The starting design is a 91-residue minibinder that lays its first and third helices against a largely helical patch of its target, a DNA binding HTH domain-containing protein from Sorangium cellulosum. Every structure and binding effect described here is a computed estimate, and none has been measured.

Target sequence: MGGMGETSPGRAPPPPPPSSDRRVETSLDAHKASERERILVALSSCNWNRVKAAQVVGLPRRTFYRRLKEYGIQ

Starting design: MNLSNFSAELLEDVENIFDQIADQYGVPSEVARRMRRTFYSLTEDQSEDIQNKVFDAILAEEDKIMSAFKNGGYDAMDEVMAEIAERVINQ

Computed backbone of the complex, before any changes:
């Protein structure tokens, strides 16, 4: 993860990756991967009942439904 | 129906989340479309703040709404949704 997409632009300055703040992006990506895993574990333990899984994860239902779509979980 | 009184964020959530609820409860996608129309009809004259509060209240009682649909069809579902909206609006 930390080495992904890292190639110093040594020539013309093309548009860089969306942020010069890679540590912030890497930390956010790790957070999302961890949240996605927790959601999947919760769904599995709740027999894929989304209402119960949202309670287990501790997310408001509206947020939980948004995360399912964002993470491509069906 | 005129959706200009709803924020883009709320419209996206309403479309997405009612589809997910229909899938969760094993009902046809037509039910999700009816839930959206009923929600818009109940709240189109309300402020954005009230619209969001009604939507959150509906999500909090999704089991009751789906049970009403399965037991009494669309009219029963609409009645439960209206009851929830009225409770929020009249507070």
């Amino acid at each position: 993860m930390g080495g992904m997409g890292e190639t110093s632009p040594g020539r013309a300055p093309p548009p860089p990756p969306p942020s010069s703040d890679r540590r912030v992006e890497t930390s956010l990506d790790a957070h999302k991967a961890s949240e996605r895993e927790r959601i999947l574990v919760a769904l599995s333990s709740c027999n894929w009942n989304r209402v119960k899984a949202a309670q287990v994860v501790g997310l408001p239902r509206r947020t939980f439904y948004r995360r399912l779509k964002e993470y491509g979980i069906q | 129906m005129n959706l200009s009184n709803f924020s883009a964020e709320l419209l996206e959530d309403v479309e997405n989340i009612f589809d997910q609820i229909a899938d969760q409860y094993g009902v046809p996608s037509e039910v999700a479309r009816r839930m959206r129309r009923t929600f818009y009809s109940l709240t189109e004259d309300q402020s954005e703040d009230i619209q969001n509060k009604v939507f959150d209240a509906i999500l909090a009682e999704e089991d009751k709404i789906m049970s009403a649909f399965k037991n009494g069809g669309y009219d029963a579902m609409d009645e439960v949704m209206a009851e929830i909206a009225e409770r929020v609006i009249n507070q």

On binder helix 1, E9 and D13 form salt bridges with the target's R66, and D13 also pairs with R62. Further along, I17, Q20 and I21 lie against target Y65, while N16 meets K69 and Q24 meets R50. From helix 3, N52, F55, D56 and L59 gather around target R62, the backbone of L59 and A60 hydrogen bonds to R61, and E62 reaches V51 and Y65. Each mutant is built on the running best, initially this design, and compared with it.

How would binding shift if the binder took on D13Y and E62H? D13 pairs with target R62 and R66, while binder E62 rests on target V51 and hydrogen bonds to Y65.

It would likely weaken sharply, and the mutant has no reliable pose. Losing acids that face an arginine-rich surface is a plausible cause, though the two mutations cannot be judged separately.

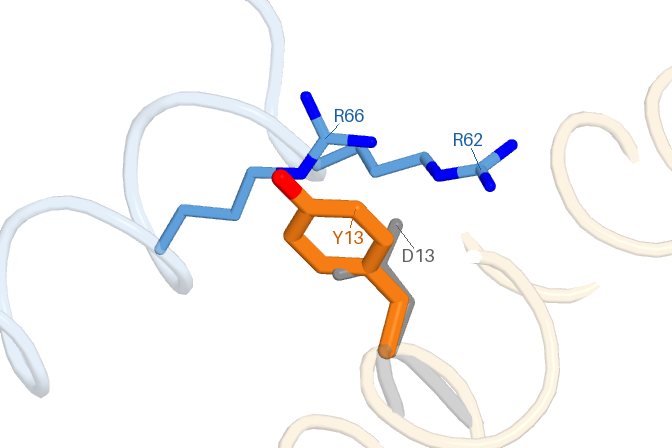
D13Y near target R62 and R66, with the mutant laid onto the earlier pose, the old side chain gray, the new one orange and target residues blue. Here and below, any dashes link polar atoms that lie close in one sampled model; only those that persist from model to model count as bonds in the text.

Is the L10I, D13G, D23Y mutant worse at binding than the running best? All three sites are on helix 1, where L10 grazes target R62, D13 holds its salt bridges, and D23 brushes target R50 and Q74.

Yes, it is predicted to be worse, and its placement is uncertain. Glycine offers the arginines no charge and tends to loosen helices, so D13G is a reasonable suspect, but its companions may contribute.

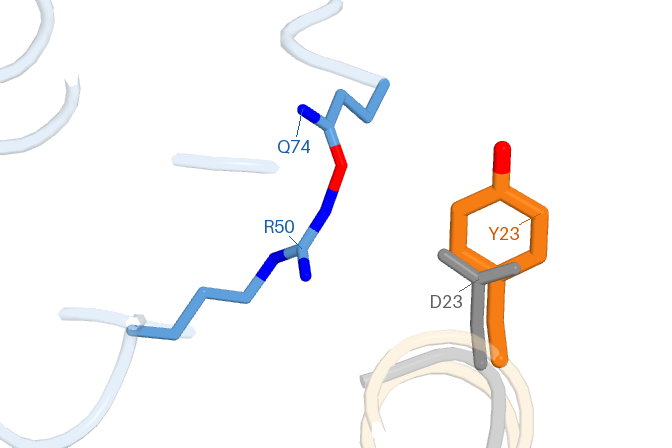
D23Y with the target's R50 and Q74.

Is the N52E, F55L mutant predicted to bind more strongly? Both helix 3 residues meet target R62, N52 through a hydrogen bond and F55 through packing.

No, it appears to bind more weakly. E52 forms a salt bridge with R62, L55 still packs there, and binder L59 gains contact with target Y65. A flat aromatic ring may support arginine better than leucine does, although F55L is not tested alone.

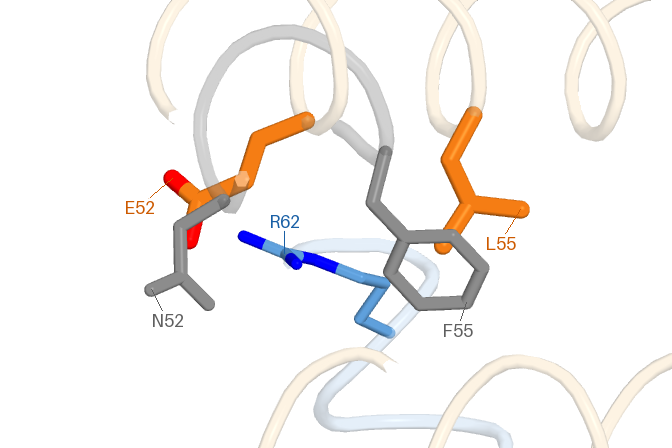
N52E and F55L beside target R62.

Do Q20M and A60D hurt binding? Q20 lies against target Y65 and hydrogen bonds to its backbone, while A60 uses its own backbone to bond with target R61.

No, predicted binding is essentially unchanged, and neither mutation is kept. M20 gives up the hydrogen bond but packs against both Y65 and L68, and D60 only skims R61. Added hydrophobic contact may offset the lost polar bonds.

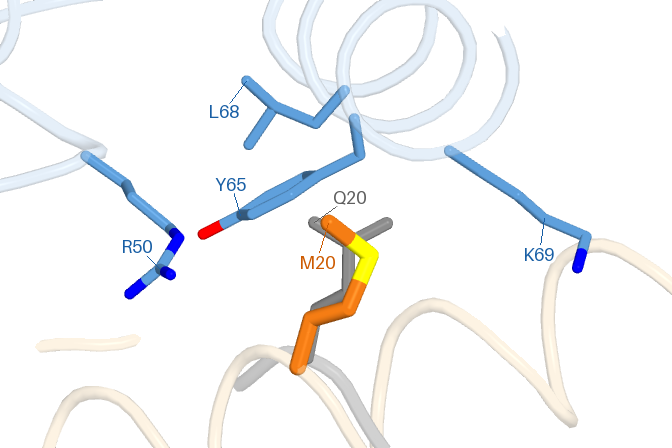
Q20M among target R50, Y65, L68 and K69.

What would I17L and Y25F do to binding? On helix 1, I17 sits against target R62 and Y65, whereas Y25 makes no consistent contact with the target.

They would likely weaken it, and no dependable pose emerges. Leucine branches differently from isoleucine and may fit this central spot less well, but the missing hydroxyl at binder position 25 could also matter.

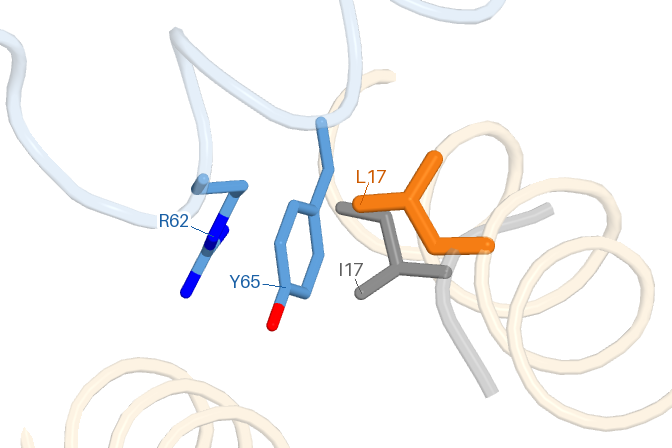
I17L beside target R62 and Y65.

Is the E9Q mutant worse at binding than the running best? E9, early in helix 1, forms a salt bridge with target R66.

No, it is predicted to be equivalent, so E9 stays. Q9 still lies against R66. Elsewhere, binder N52 gains a backbone hydrogen bond to target R62, while L59 stops packing on that arginine. The charge at position 9 seems dispensable, perhaps because D13 also pairs with R66.

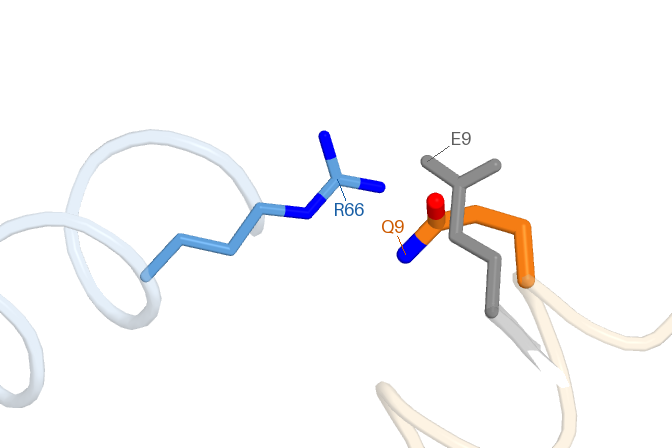
E9Q next to target R66.

Is the D19G, A60H mutant predicted to bind more strongly? D19 on helix 1 has no stable target contact, and A60 makes the backbone hydrogen bond to target R61.

Yes, it appears to bind more strongly and becomes the running best. G19 stays clear of the target and H60 only brushes R61, so the contacts do not explain the gain.

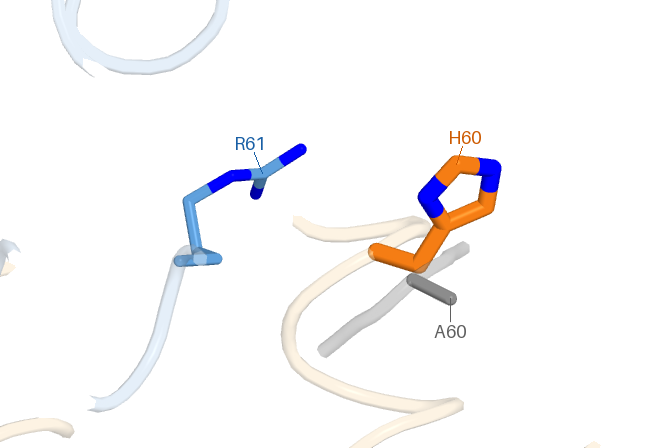
A60H beside target R61.

Do Q24N, N52E and D63E hurt binding? Q24 packs against and hydrogen bonds to target R50, N52 hydrogen bonds to target R62, and D63 on helix 3 has no lasting contact.

No, they are predicted to help, and all three are carried forward. The shorter N24 keeps the packing on R50 without the hydrogen bond, E52 forms a salt bridge with R62, and the longer E63 reaches target V51. The credit cannot be divided. Still, N52E now appears in a better mutant, which suggests that F55L caused the earlier decline.

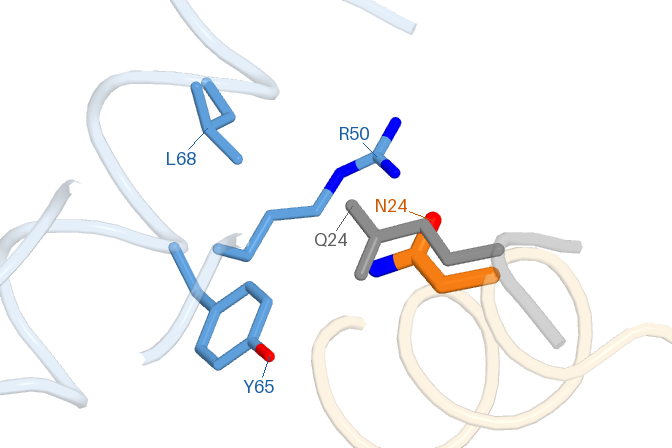
Q24N with target R50, Y65 and L68.

How would binding shift with A8P and Q46Y? A8 lies near the start of helix 1 and Q46 in a loop, and neither engages the target consistently.

It would probably not shift, and the running best stands. Neither new residue engages the target either. Proline often disrupts helices, but may be tolerated this close to the beginning of one.

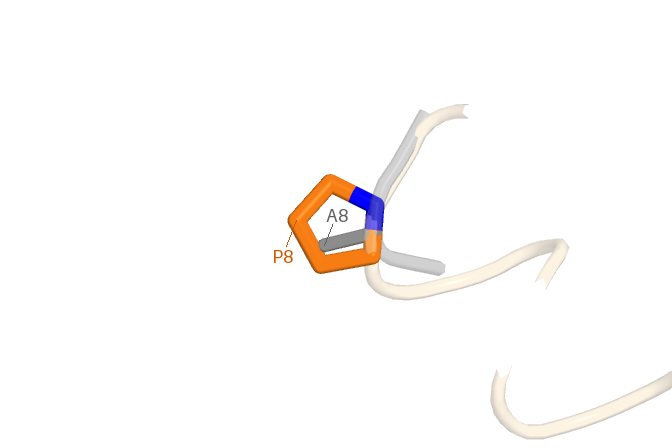
A8P, with no target residue near enough to be drawn.

Is the D13T, L59V, E63S mutant worse at binding than the running best? D13 packs and pairs with target R62 and R66. L59 lies against both R61 and R62, with a backbone hydrogen bond to R61, and E63 touches target V51.

Yes, it is predicted to be far worse, with no trustworthy pose. Valine and serine shorten the reach of helix 3, and threonine removes the charge at position 13. Every mutant lacking D13 has fared poorly, which points to that acid, although it is never changed alone.

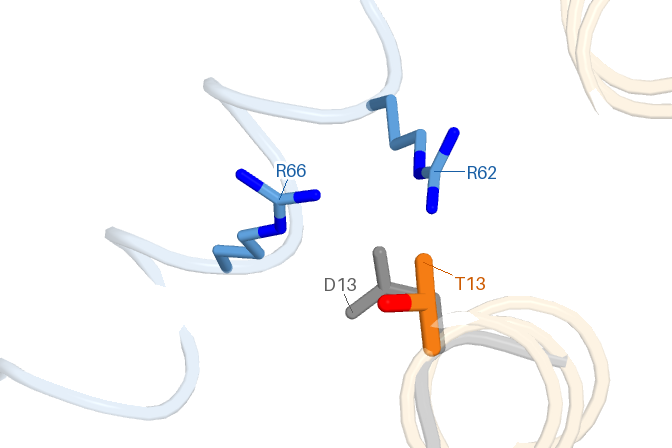
D13T near target R62 and R66, with the mutant overlaid on the earlier pose.

Is the S67A, E79A mutant predicted to bind more strongly? S67 is on helix 3 and E79 on helix 4, both without regular target contact.

Yes, it appears to bind more strongly, and both mutations are kept. The alanines make no steady contact either, so the interface offers no explanation. Alanine favors helices and might stabilize the binder's own fold.

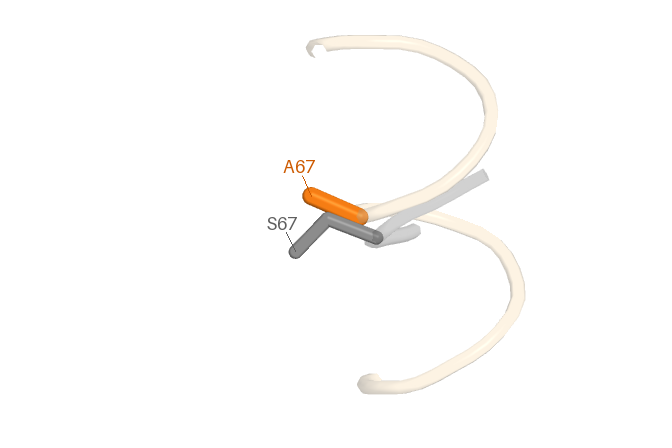
S67A, with no target residue within drawing range.

Does E62I hurt binding? In the running best, binder E62 rests on target V51, forms a salt bridge with R61 and hydrogen bonds to Y65.

No, it is predicted to help, and this mutant becomes the running best. I62 keeps only the V51 contact. Binder Q20 now packs against target L68, and N24 hydrogen bonds to N49 and the backbone of R50. Meanwhile, binder I21 leaves target Y65, and L59 loses its backbone bond to R61.

Isoleucine is a natural hydrophobic partner for valine and may let helix 1 settle differently. The result also suggests that losing this acid was not, by itself, the trouble with the D13Y, E62H mutant.

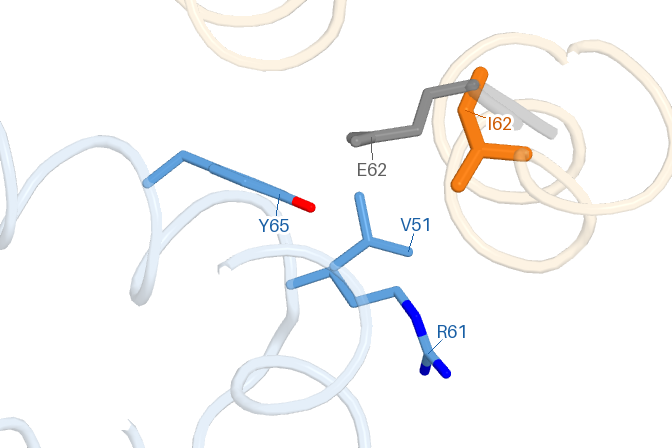
E62I among target V51, R61 and Y65.

How would binding shift if the binder took on E52R and H60Y? E52 forms a salt bridge with target R62, and H60 by now hydrogen bonds to target R61.

It would likely weaken greatly, and the mutant cannot be placed with confidence. Arginine at binder position 52 would face another positive charge, where neutral asparagine and acidic glutamate were both accommodated. The bulkier tyrosine may add to the problem.

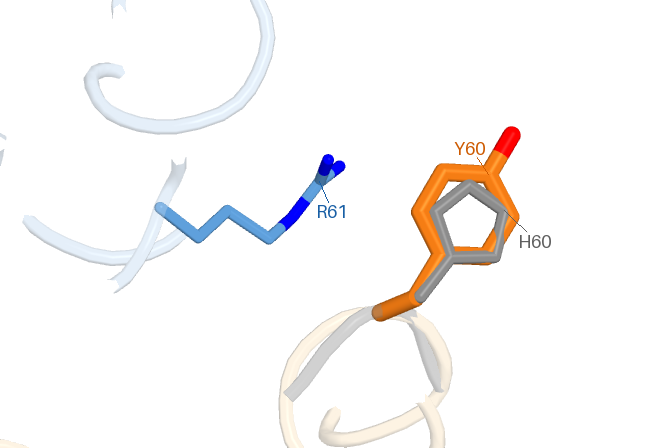
H60Y beside target R61, with the mutant superimposed on the earlier pose.

Is the N16D mutant worse at binding than the running best? N16 on helix 1 now only lightly touches target Y65, R66 and K69.

Yes, it is predicted to be much worse. D16 packs against K69 but forms no salt bridge. Binder I21 returns to target Y65, and L59 and H60 make backbone hydrogen bonds to R61. However, Q20 loses target L68, and N24 loses its bonds to N49 and R50. The acid may pull the binder out of its favored seating, despite the attractive charges nearby.

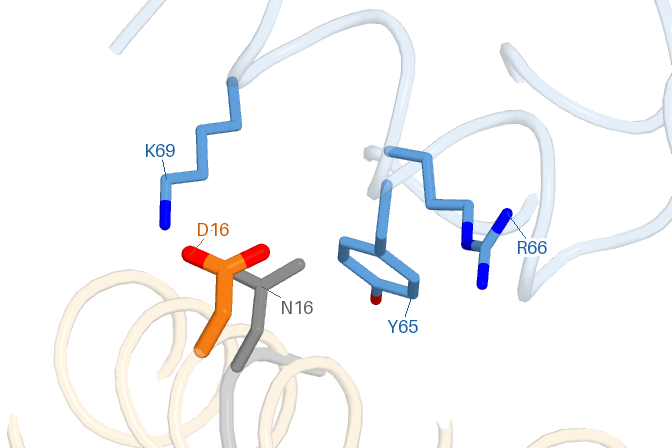
N16D with target Y65, R66 and K69.

Is the L10T, N16Q mutant predicted to bind more strongly? L10 just reaches target R62, and N16 makes its light contacts with Y65, R66 and K69.

No, it appears to bind far more weakly, and no convincing pose is found. Together with N16D, this suggests that position 16 is sensitive to length as well as charge, though replacing L10 with polar threonine could also unsettle the binder.

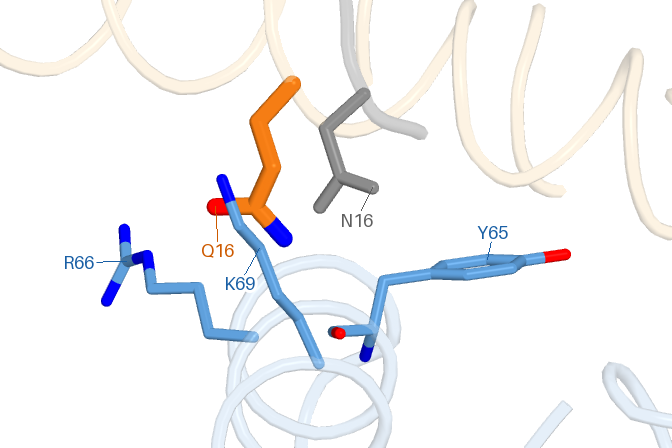
N16Q near target Y65, R66 and K69.

Does Q20R hurt binding? Q20 hydrogen bonds to the backbone of target Y65 and packs against Y65 and L68.

Yes, it is predicted to hurt badly. R20 keeps the packing but trades the Y65 bond for backbone bonds to target I73 and Q74. Binder I21 regains Y65, while N24 loses its bonds to N49 and R50 and its contact with V51. Since neutral methionine was tolerated alongside A60D, arginine's charge and length probably suit this basic surface poorly.

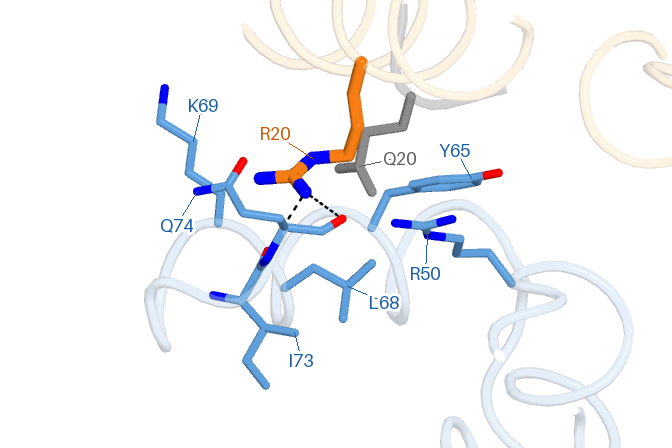
Q20R among target R50, Y65, L68, K69, I73 and Q74.

The best design overall is the one reached with E62I, which also carries D19G, Q24N, N52E, A60H, D63E, S67A and E79A. It is predicted to bind far better than the starting design, and its interface is modelled with confidence.

Final design: MNLSNFSAELLEDVENIFGQIADNYGVPSEVARRMRRTFYSLTEDQSEDIQEKVFDAILHEIEKIMAAFKNGGYDAMDAVMAEIAERVINQ

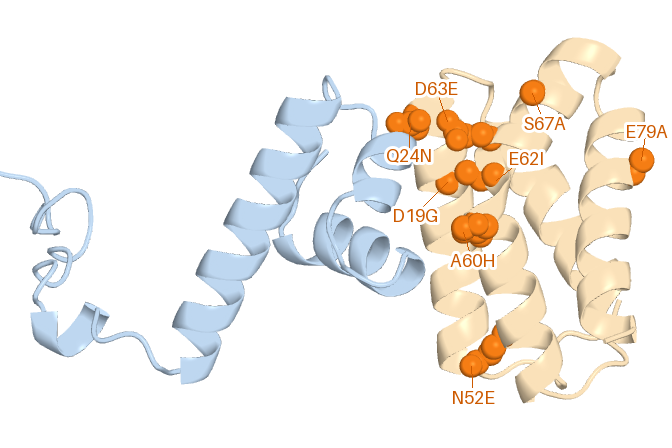
The whole final complex, with the target pale blue, the binder pale orange and side chains that differ from the start as orange spheres.

The predictions favor a binder that surrounds target R62 with the acids D13, E52 and D56, supported by packing from I17 and aromatic F55. D13 also pairs with target R66, where the charge of E9 appears optional. Binder L59 and H60 supply packing and a hydrogen bond to target R61.

Around target V51 and Y65, the predictions favor mostly uncharged partners. Hydrophobic I62 and Y25 cover V51, I17 and Q20 lie against Y65, and small, polar N24 bonds to N49 and the backbone of R50. Binder E63 adds packing on V51, a salt bridge with target K52 and a hydrogen bond to Q55.

The best-supported changes to avoid are an acid at binder position 16 and arginine at position 20. Combined mutations also argue against removing D13, putting a positive charge at 52, or replacing I17 or F55 with leucine. Although this target is rich in positive charge, the predictions reward acids only at particular sites.